Antibody variants against a DUF38 domain-containing protein

The target was a DUF38 domain-containing protein from Cytophagales, or possibly one domain of it. The site lay mainly on its strands and loops, with some helical surface, and the binder was an antibody Fv.

Target sequence: MSQVTSDSQQLLFETSHSSLHQCDELERYILQFKGDSIHFRACELITFKRKVQKIDLVKLLDSETPDVEIVHMPHCDRIFAFTIEDVLELKELFAGAFTMLELNSMIHRQLVRRPF

Starting design: VH: QVQLVQSGAEVKKPGSSVKVSCKASGYTFTDYSIHWVRQAPGQGLEWMGIIDPKYGFAYYNQRFKGRVTITADESTSTAYMELSSLRSEDTAVYYCARVDLSLGALAYWGQGTLVTVSS VL: DIVMTQTPLSLSVTPGQPASISCRSSQSLEIFDDDTYLHWYLQKPGQSPQLLIYKVSNRFSGVPDRFSGSGSGTDFTLKISRVEAEDVGVYYCMQMVDDPFTFGQGTKLEIK

Predicted structure:
């Protein structure tokens, strides 16, 4: 299932080579990154974001060899390798996307009382 | 039917290297990662690492980082685990295994490869 | 690393009697809005590990209904309602929640 209709997706944020969409019908988040499309459940996205945010860019910059950071997602059987430029772009993407998610949640709370 | 068939037993000297193969069949090789697990004689199971054969990226248990290299050859549907600077405590049965994604568990295991390290 | 601790490490059971094996993790295996990736394996003498129970309580295909799993948080249990001779081997719990994946030390089950 690689295609989702445009009516079912909401763009949260985009950068030069990436975007993050929310798909309510599938209960998924869709990361487009350098031509790849990666689908996350909410818990997977939160885990991925935290792993990316923990990457120590100073340590990567101090290396004498070209470095990539390996990110393993334990229960979705996925492994990613990111350059410094990739990490910077992903940090920007997630900062923007999670700000939009919080804003959307605030609007929803003001218009519709949350059930919990 | 998913099958993982491993290379035969090996006897190695300390300080040398060993490369164990794991040939996969019965599924699309690049759709699933291959895990490596070892078991020293009379001991429990120890997870060593994982490879994503689609991209060739591997992630290692830090206990083995620097001595273990996990690779995959898509053209032969074969994963490899190479352990260098062998010591006597590396004597173990080495298993490859694959997840069943619907179960979220290592459901398919190779038969195991005994690697004996002795002088 | 998440440490998985099994008790007992050895268990000798009269055929037809029940057996119970405990597995405790050093931290909660609960994931918000997700399953609990705690699995049980049996390794019979001379064989590779075989999956028995996945995600705490689900029997893998072909596993007899005398095997059951339960638990939550940090405490998990495998029960065999009536032990048979074919149940001899070493039982391992395994977590696949966080890196590195880890196993319990194993519980050897023998027939009296």
């Amino acid at each position: 299932m690689s295609q989702v209709t445009s009516d079912s997706q909401q763009l949260l944020f985009e950068t030069s080579h990436s975007s993050l969409h929310q798909c309510d019908e599938l209960e998924r988040y869709i990361l487009q990154f350098k031509g790849d499309s990666i689908h996350f459940r909410a818990c997977e996205l939160i885990t991925f974001k935290r792993k990316v945010q923990k990457i120590d860019l100073v340590k990567l910059l101090d290396s004498e060899t070209p470095d990539v950071e390996i990110v393993h997602m334990p229960h979705c059987d996925r492994i990613f390798a990111f350059t410094i430029e990739d990490v910077l772009e992903l940090k920007e993407l997630f900062a923007g996307a999670f700000t939009m998610l919080e804003l959307n949640s605030m609007i929803h709370r003001q218009l519709v009382r949350r059930p919990f | 039917q998913v099958q993982l068939v491993q290379s035969g037993a090996e006897v190695k000297k300390p300080g040398s290297s060993v490369k164990v193969s794991c040939k996969a069949s019965g599924y699309t090789f690049t759709d699933y990662s291959i895990h490596w697990v070892r078991q020293a004689p009379g001991q429990g199971l120890e997870w060593m690492g994982i490879i994503d054969p689609k991209y060739g990226f591997a992630y290692y248990n830090q206990r083995f980082k620097g001595r273990v290299t996990i690779t995959a050859d898509e053209s032969t549907s074969t994963a490899y685990m190479e352990l260098s600077s062998l010591r006597s405590e590396d004597t173990a049965v080495y298993y490859c295994a694959r997840v069943d994604l619907s179960l979220g568990a290592l459901a398919y295991w190779g038969q195991g490869t005994l690697v004996t390290v002795s002088s | 690393d998440i440490v998985m601790t099994q008790t007992p490490l050895s268990l000798s059971v009269t055929p037809g009697q029940p057996a119970s094996i405990s597995c405790r993790s050093s931290q909660s295996l609960e994931i918000f809005d997700d399953d609990t990736y705690l699995h049980w394996y049996l390794q019979k003498p001379g064989q590779s590990p075989q999956l028995l129970i996945y995600k705490v309580s689900n029997r893998f295909s072909g596993v007899p209904d005398r095997f059951s799993g339960s638990g939550s948080g940090t405490d998990f249990t495998l029960k065999i309602s009536r032990v048979e001779a074919e149940d001899v081997g070493v039982y391992y719990c395994m977590q696949m929640v966080d890196d590195p994946f880890t196993f319990g030390q194993g519980t050897k089950l023998e027939i009296k």

Numbering runs sequentially along each chain, not by an antibody scheme. On the target, the site combined hydrophobic strand residues such as Ile70 and Ile79 with His72, a stretch from Pro74 to Asp77, and the positively charged Arg41 and Lys51. All structures and outcomes here were computed, not measured. Each variant made one swap in the working design, the best up to that point, and was compared with it.

Variant 1. Swapping light-chain valine 97 to tyrosine ranked better and was carried forward. In CDR-L3, the valine had only grazed target Pro74 and His75, whereas the tyrosine hydrogen-bonded to His75 through its own backbone. Since the bond did not involve the ring or its hydroxyl, the larger side chain may have helped indirectly, by settling the loop against the target.

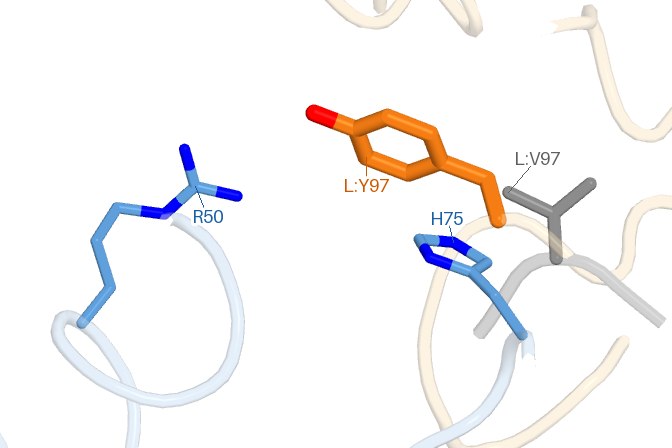
Light-chain valine 97 to tyrosine, with the old side chain in gray, the new one in orange, and target Arg50 and His75 in blue. Each close-up shows one of several predicted models, with close polar atoms joined by dashes; the text follows the consensus of the predictions, so the two can differ.

Variant 2. Heavy-chain valine 99 to isoleucine left the ranking about level and was not kept. This CDR-H3 valine had rested against target Asp77, which the isoleucine, though a carbon larger, only brushed. Elsewhere, the backbone of light-chain Met96 gained a hydrogen bond to target His75, while heavy-chain His35 lost its bond to Asp77. These changes may have offset each other.

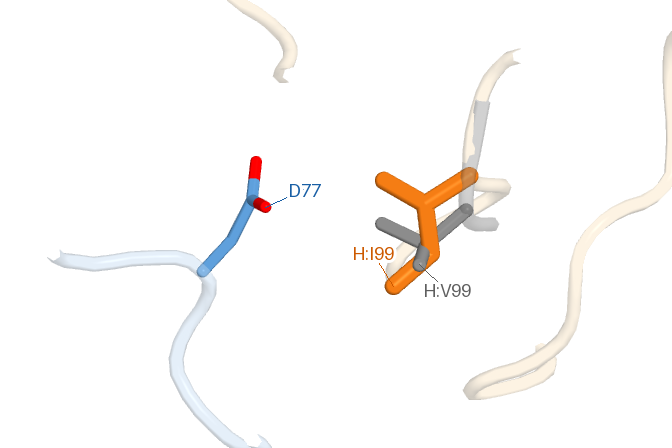
Heavy-chain valine 99 to isoleucine, beside target Asp77.

Variant 3. Changing heavy-chain alanine 58 to tyrosine brought a large predicted loss, so the alanine stayed. It sat in CDR-H2, in marginal contact with target Ile70. The tyrosine variant could not be placed reliably on the target, leaving no new contacts to interpret. A bulky ring here may have disturbed the flanking heavy-chain Phe57 and Tyr59, which lay against the target's strands.

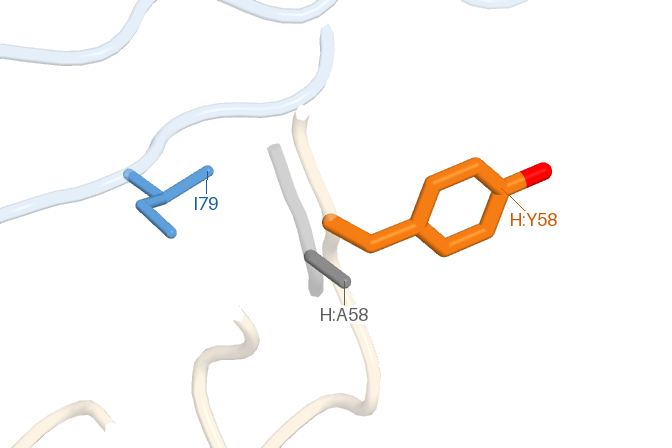
Heavy-chain alanine 58 to tyrosine, shown with target Ile79.

Variant 4. Heavy-chain alanine 58 to methionine ranked worse and was dropped. The methionine skimmed target Ile79 as well as Ile70 but packed firmly against neither. Heavy-chain His35 lost its hydrogen bond to target Asp77, and the light-chain Met96 backbone gained one to target His75. That same exchange had accompanied a neutral result in variant 2, so a likelier reading, which also fitted the tyrosine, was that position 58 tolerated bulk poorly.

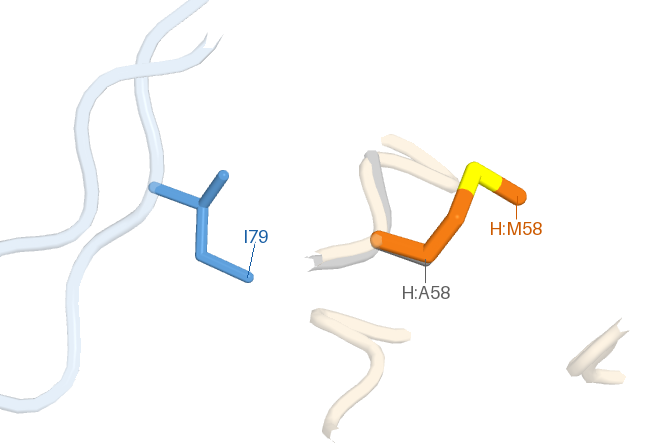
Heavy-chain alanine 58 to methionine, shown with target Ile79.

Variant 5. The swap of heavy-chain serine 33 to tyrosine gave a predicted loss and was set aside. In CDR-H1, the serine had hydrogen-bonded to target Asp77 through its backbone, while its hydroxyl reached both the backbone and the side chain of that aspartate. No dependable arrangement of the complex emerged with tyrosine. Its hydroxyl sits at the far end of a large ring, probably too distant to replace such close-range bonds.

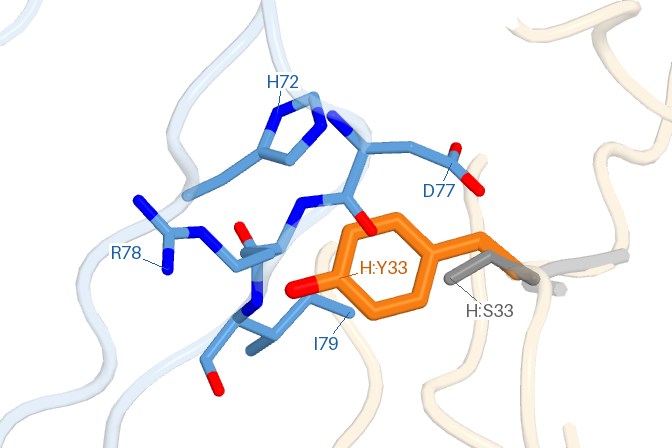
Heavy-chain serine 33 to tyrosine, overlaid on the working design's pose, with target His72, Asp77, Arg78 and Ile79.

Variant 6. With heavy-chain serine 33 changed to asparagine, the variant ranked better and became the working design. The asparagine kept the hydrogen bond to the backbone of target Asp77 and packed against that residue, but gave up the serine's other bonds. Heavy-chain Leu101 also lost contact with Asp77. A compact polar amide may have filled the space better than serine without tyrosine's bulk, although the contacts alone did not clearly explain the gain.

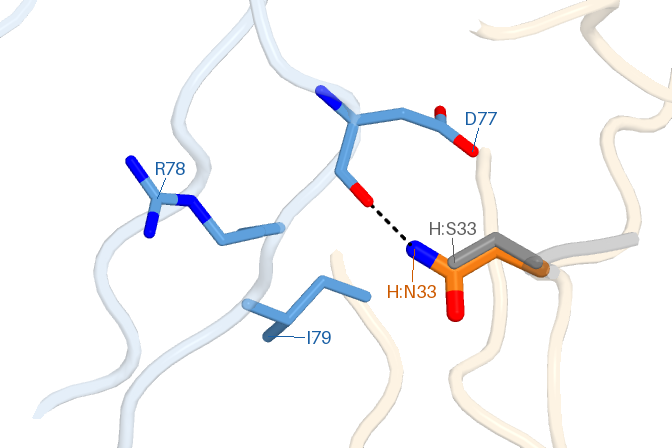
Heavy-chain serine 33 to asparagine, with target Asp77, Arg78 and Ile79.

Variant 7. Heavy-chain valine 99 to isoleucine, now alongside heavy-chain Asn33, ranked about the same, and valine was retained. Both side chains lay against target Asp77. Asn33 added a hydrogen bond to that aspartate, while light-chain Asp99 stopped packing against target His72, with no evident net benefit.

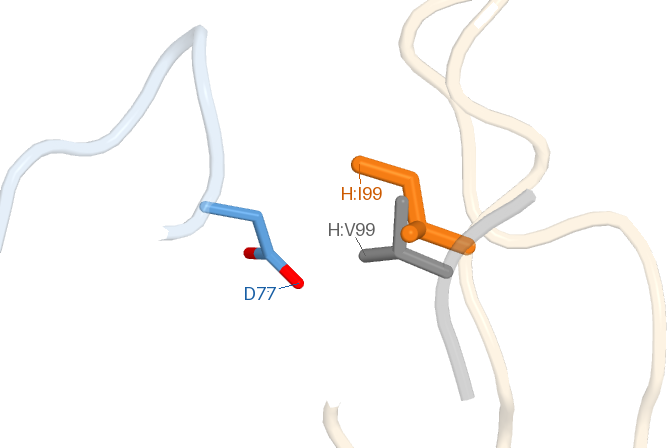
Heavy-chain valine 99 to isoleucine, with target Asp77.

Variant 8. Light-chain phenylalanine 101 to isoleucine produced a predicted gain and entered the working design. The CDR-L3 phenylalanine had contacted target His72 and Pro74, and the isoleucine kept only Pro74. Light-chain Asp99 now also met that proline, and light-chain Met96 formed a backbone-to-backbone hydrogen bond with target His75 as light-chain Tyr97 lost its bond there. The smaller hydrophobic side chain may have let CDR-L3 fit the target loop more snugly.

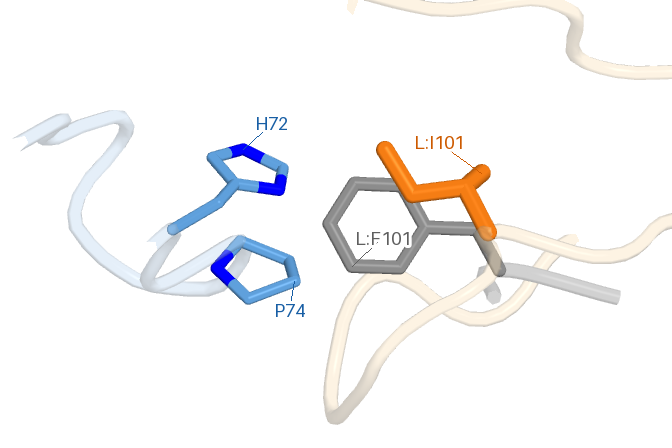
Light-chain phenylalanine 101 to isoleucine, with target His72 and Pro74.

Variant 9. In this updated design, heavy-chain valine 99 to isoleucine made no appreciable difference to the ranking and was not adopted. Isoleucine leaned on target Asp77 just as valine had, suggesting that its extra carbon found nothing useful to cover.

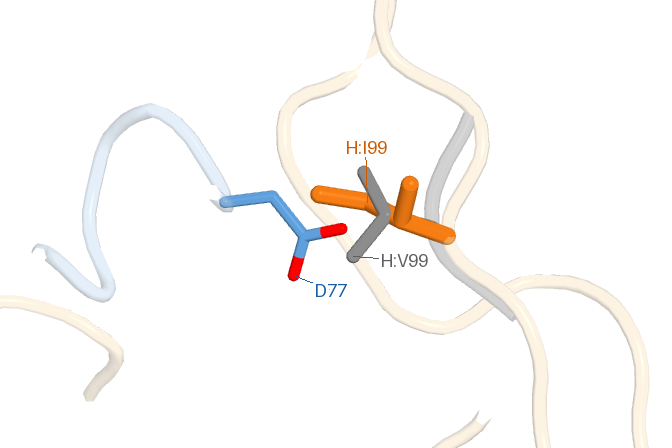
Target Asp77 and the swap of heavy-chain valine 99 to isoleucine.

Variant 10. Swapping light-chain aspartate 33 to glutamate was roughly neutral, and the working design stood. The CDR-L1 aspartate had no consistent target contact, and the longer glutamate only just reached target Ala42. Heavy-chain Lys65 also came near the like-charged target Lys59. Keeping the same charge at the fringe of the interface probably changed too little to matter.

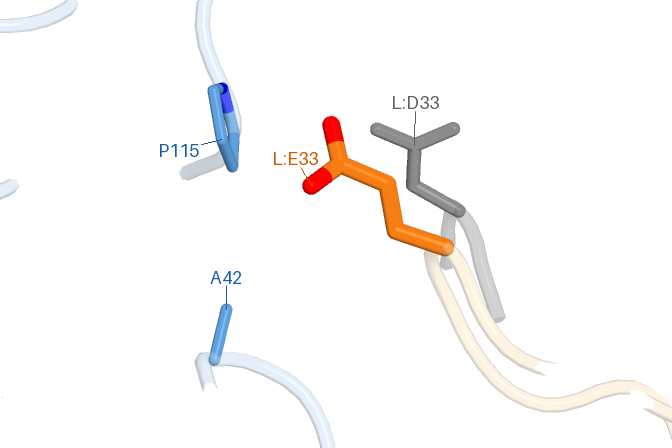
Light-chain aspartate 33 to glutamate, with target Ala42 and Pro115.

Variant 11. Heavy-chain valine 99 to alanine ranked about even with the working design and was not carried forward. The shorter side chain retained only a faint contact with target Asp77, while heavy-chain Leu101 regained its packing there, perhaps compensating. Together with the isoleucine results, this suggested some latitude in size at position 99.

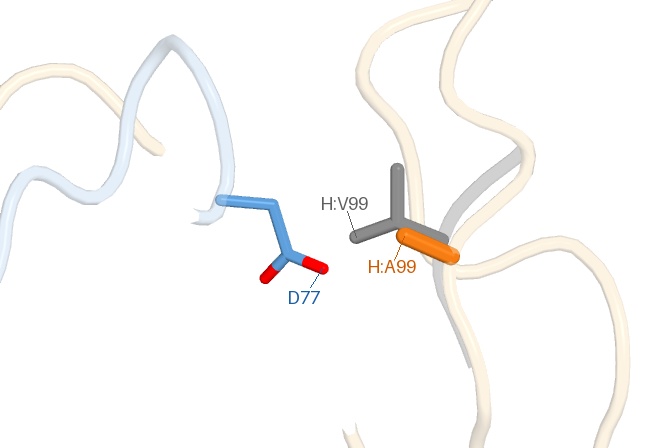
Heavy-chain valine 99 to alanine, beside target Asp77.

Variant 12. Changing heavy-chain phenylalanine 57 to methionine gave neither a clear predicted gain nor a loss, so phenylalanine remained. The CDR-H2 ring had covered target Ile70 and Ala81, whereas methionine lay across Ile79, Phe80 and Ala81. Light-chain Phe32 and Met96 picked up contacts with target Ile46 and Pro74, respectively, and light-chain Ile31 left target Cys43. The greasy strand surface seemed to accept a flexible hydrophobic chain about as well as a ring.

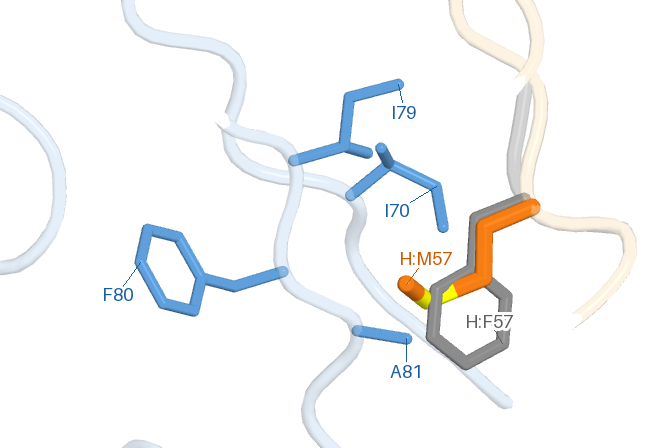
Heavy-chain phenylalanine 57 to methionine, with target Ile70, Ile79, Phe80 and Ala81.

Variant 13. Light-chain methionine 96 to asparagine left the ranking essentially unchanged and was not kept. This CDR-L3 position preserved its backbone-to-backbone hydrogen bond with target His75 and added contact with Pro74. A main-chain bond requires no particular side chain, which may explain the tolerance.

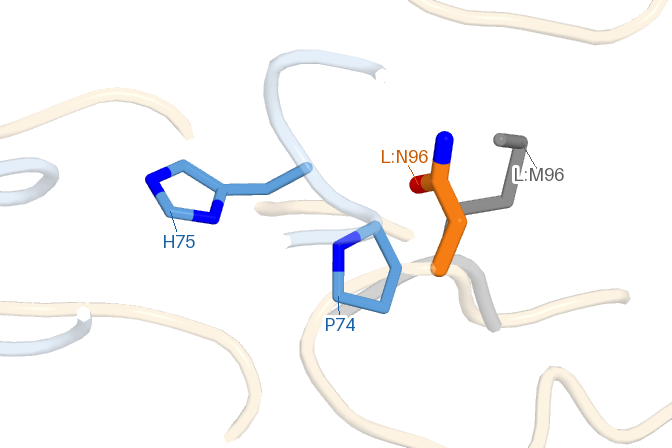
Light-chain methionine 96 to asparagine, with target Pro74 and His75.

Variant 14. Heavy-chain histidine 35 to arginine ranked far worse and was discarded. The CDR-H1 histidine had hydrogen-bonded to target Asp77. Arginine formed a salt bridge with it and a hydrogen bond to the backbone of target Pro74, favorable-looking contacts that did not explain the loss. This position usually lies partly buried near the junction of the antibody chains, where a long, charged side chain may have been costly to accommodate.

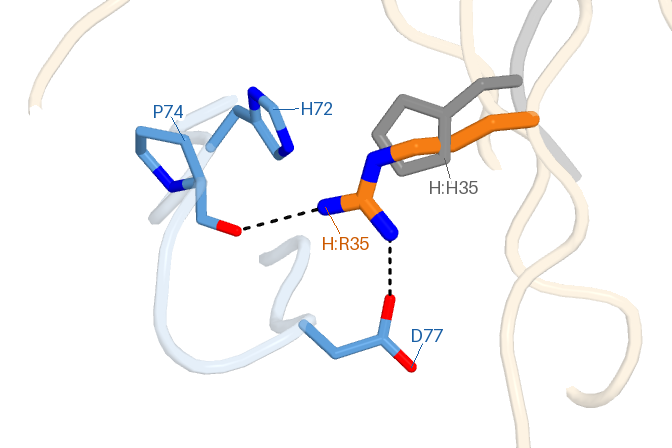
Heavy-chain histidine 35 to arginine, with target His72, Pro74 and Asp77.

The best design overall was variant 8, which combined light-chain valine 97 to tyrosine, heavy-chain serine 33 to asparagine and light-chain phenylalanine 101 to isoleucine. It ranked far better than the start, and its interface was predicted with moderate confidence.

Final design: VH: QVQLVQSGAEVKKPGSSVKVSCKASGYTFTDYNIHWVRQAPGQGLEWMGIIDPKYGFAYYNQRFKGRVTITADESTSTAYMELSSLRSEDTAVYYCARVDLSLGALAYWGQGTLVTVSS VL: DIVMTQTPLSLSVTPGQPASISCRSSQSLEIFDDDTYLHWYLQKPGQSPQLLIYKVSNRFSGVPDRFSGSGSGTDFTLKISRVEAEDVGVYYCMQMYDDPITFGQGTKLEIK

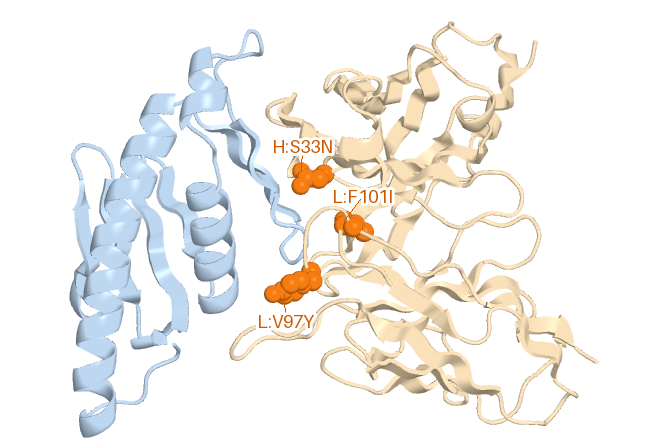
The whole final complex, with the target in pale blue, the binder in pale orange and the side chains that differ from the start as orange spheres.

For this target, the predictions favored moderately sized polar side chains around target Asp77, supplied by heavy-chain Asn33 and His35. Hydrophobic and aromatic heavy-chain Trp47, Ile50, Phe57 and Tyr59 covered target Ile70, His72, Ile79 and Ala81. Near target Pro74 and His75, the preferred design had light-chain Tyr97, the smaller hydrophobe Ile101 and a backbone hydrogen bond from position 96. Acidic side chains met the target's positive charges, light-chain Asp34 pairing with Arg41 and light-chain Asp98 and Asp99 with Lys51, although no swap tested those pairs.

The swaps tried at heavy-chain positions 57 and 99 and light-chain positions 33 and 96 were tolerated without benefit. The predictions argued against bulk at heavy-chain position 58, tyrosine at heavy-chain position 33 and arginine at heavy-chain position 35, even though the last offered a salt bridge.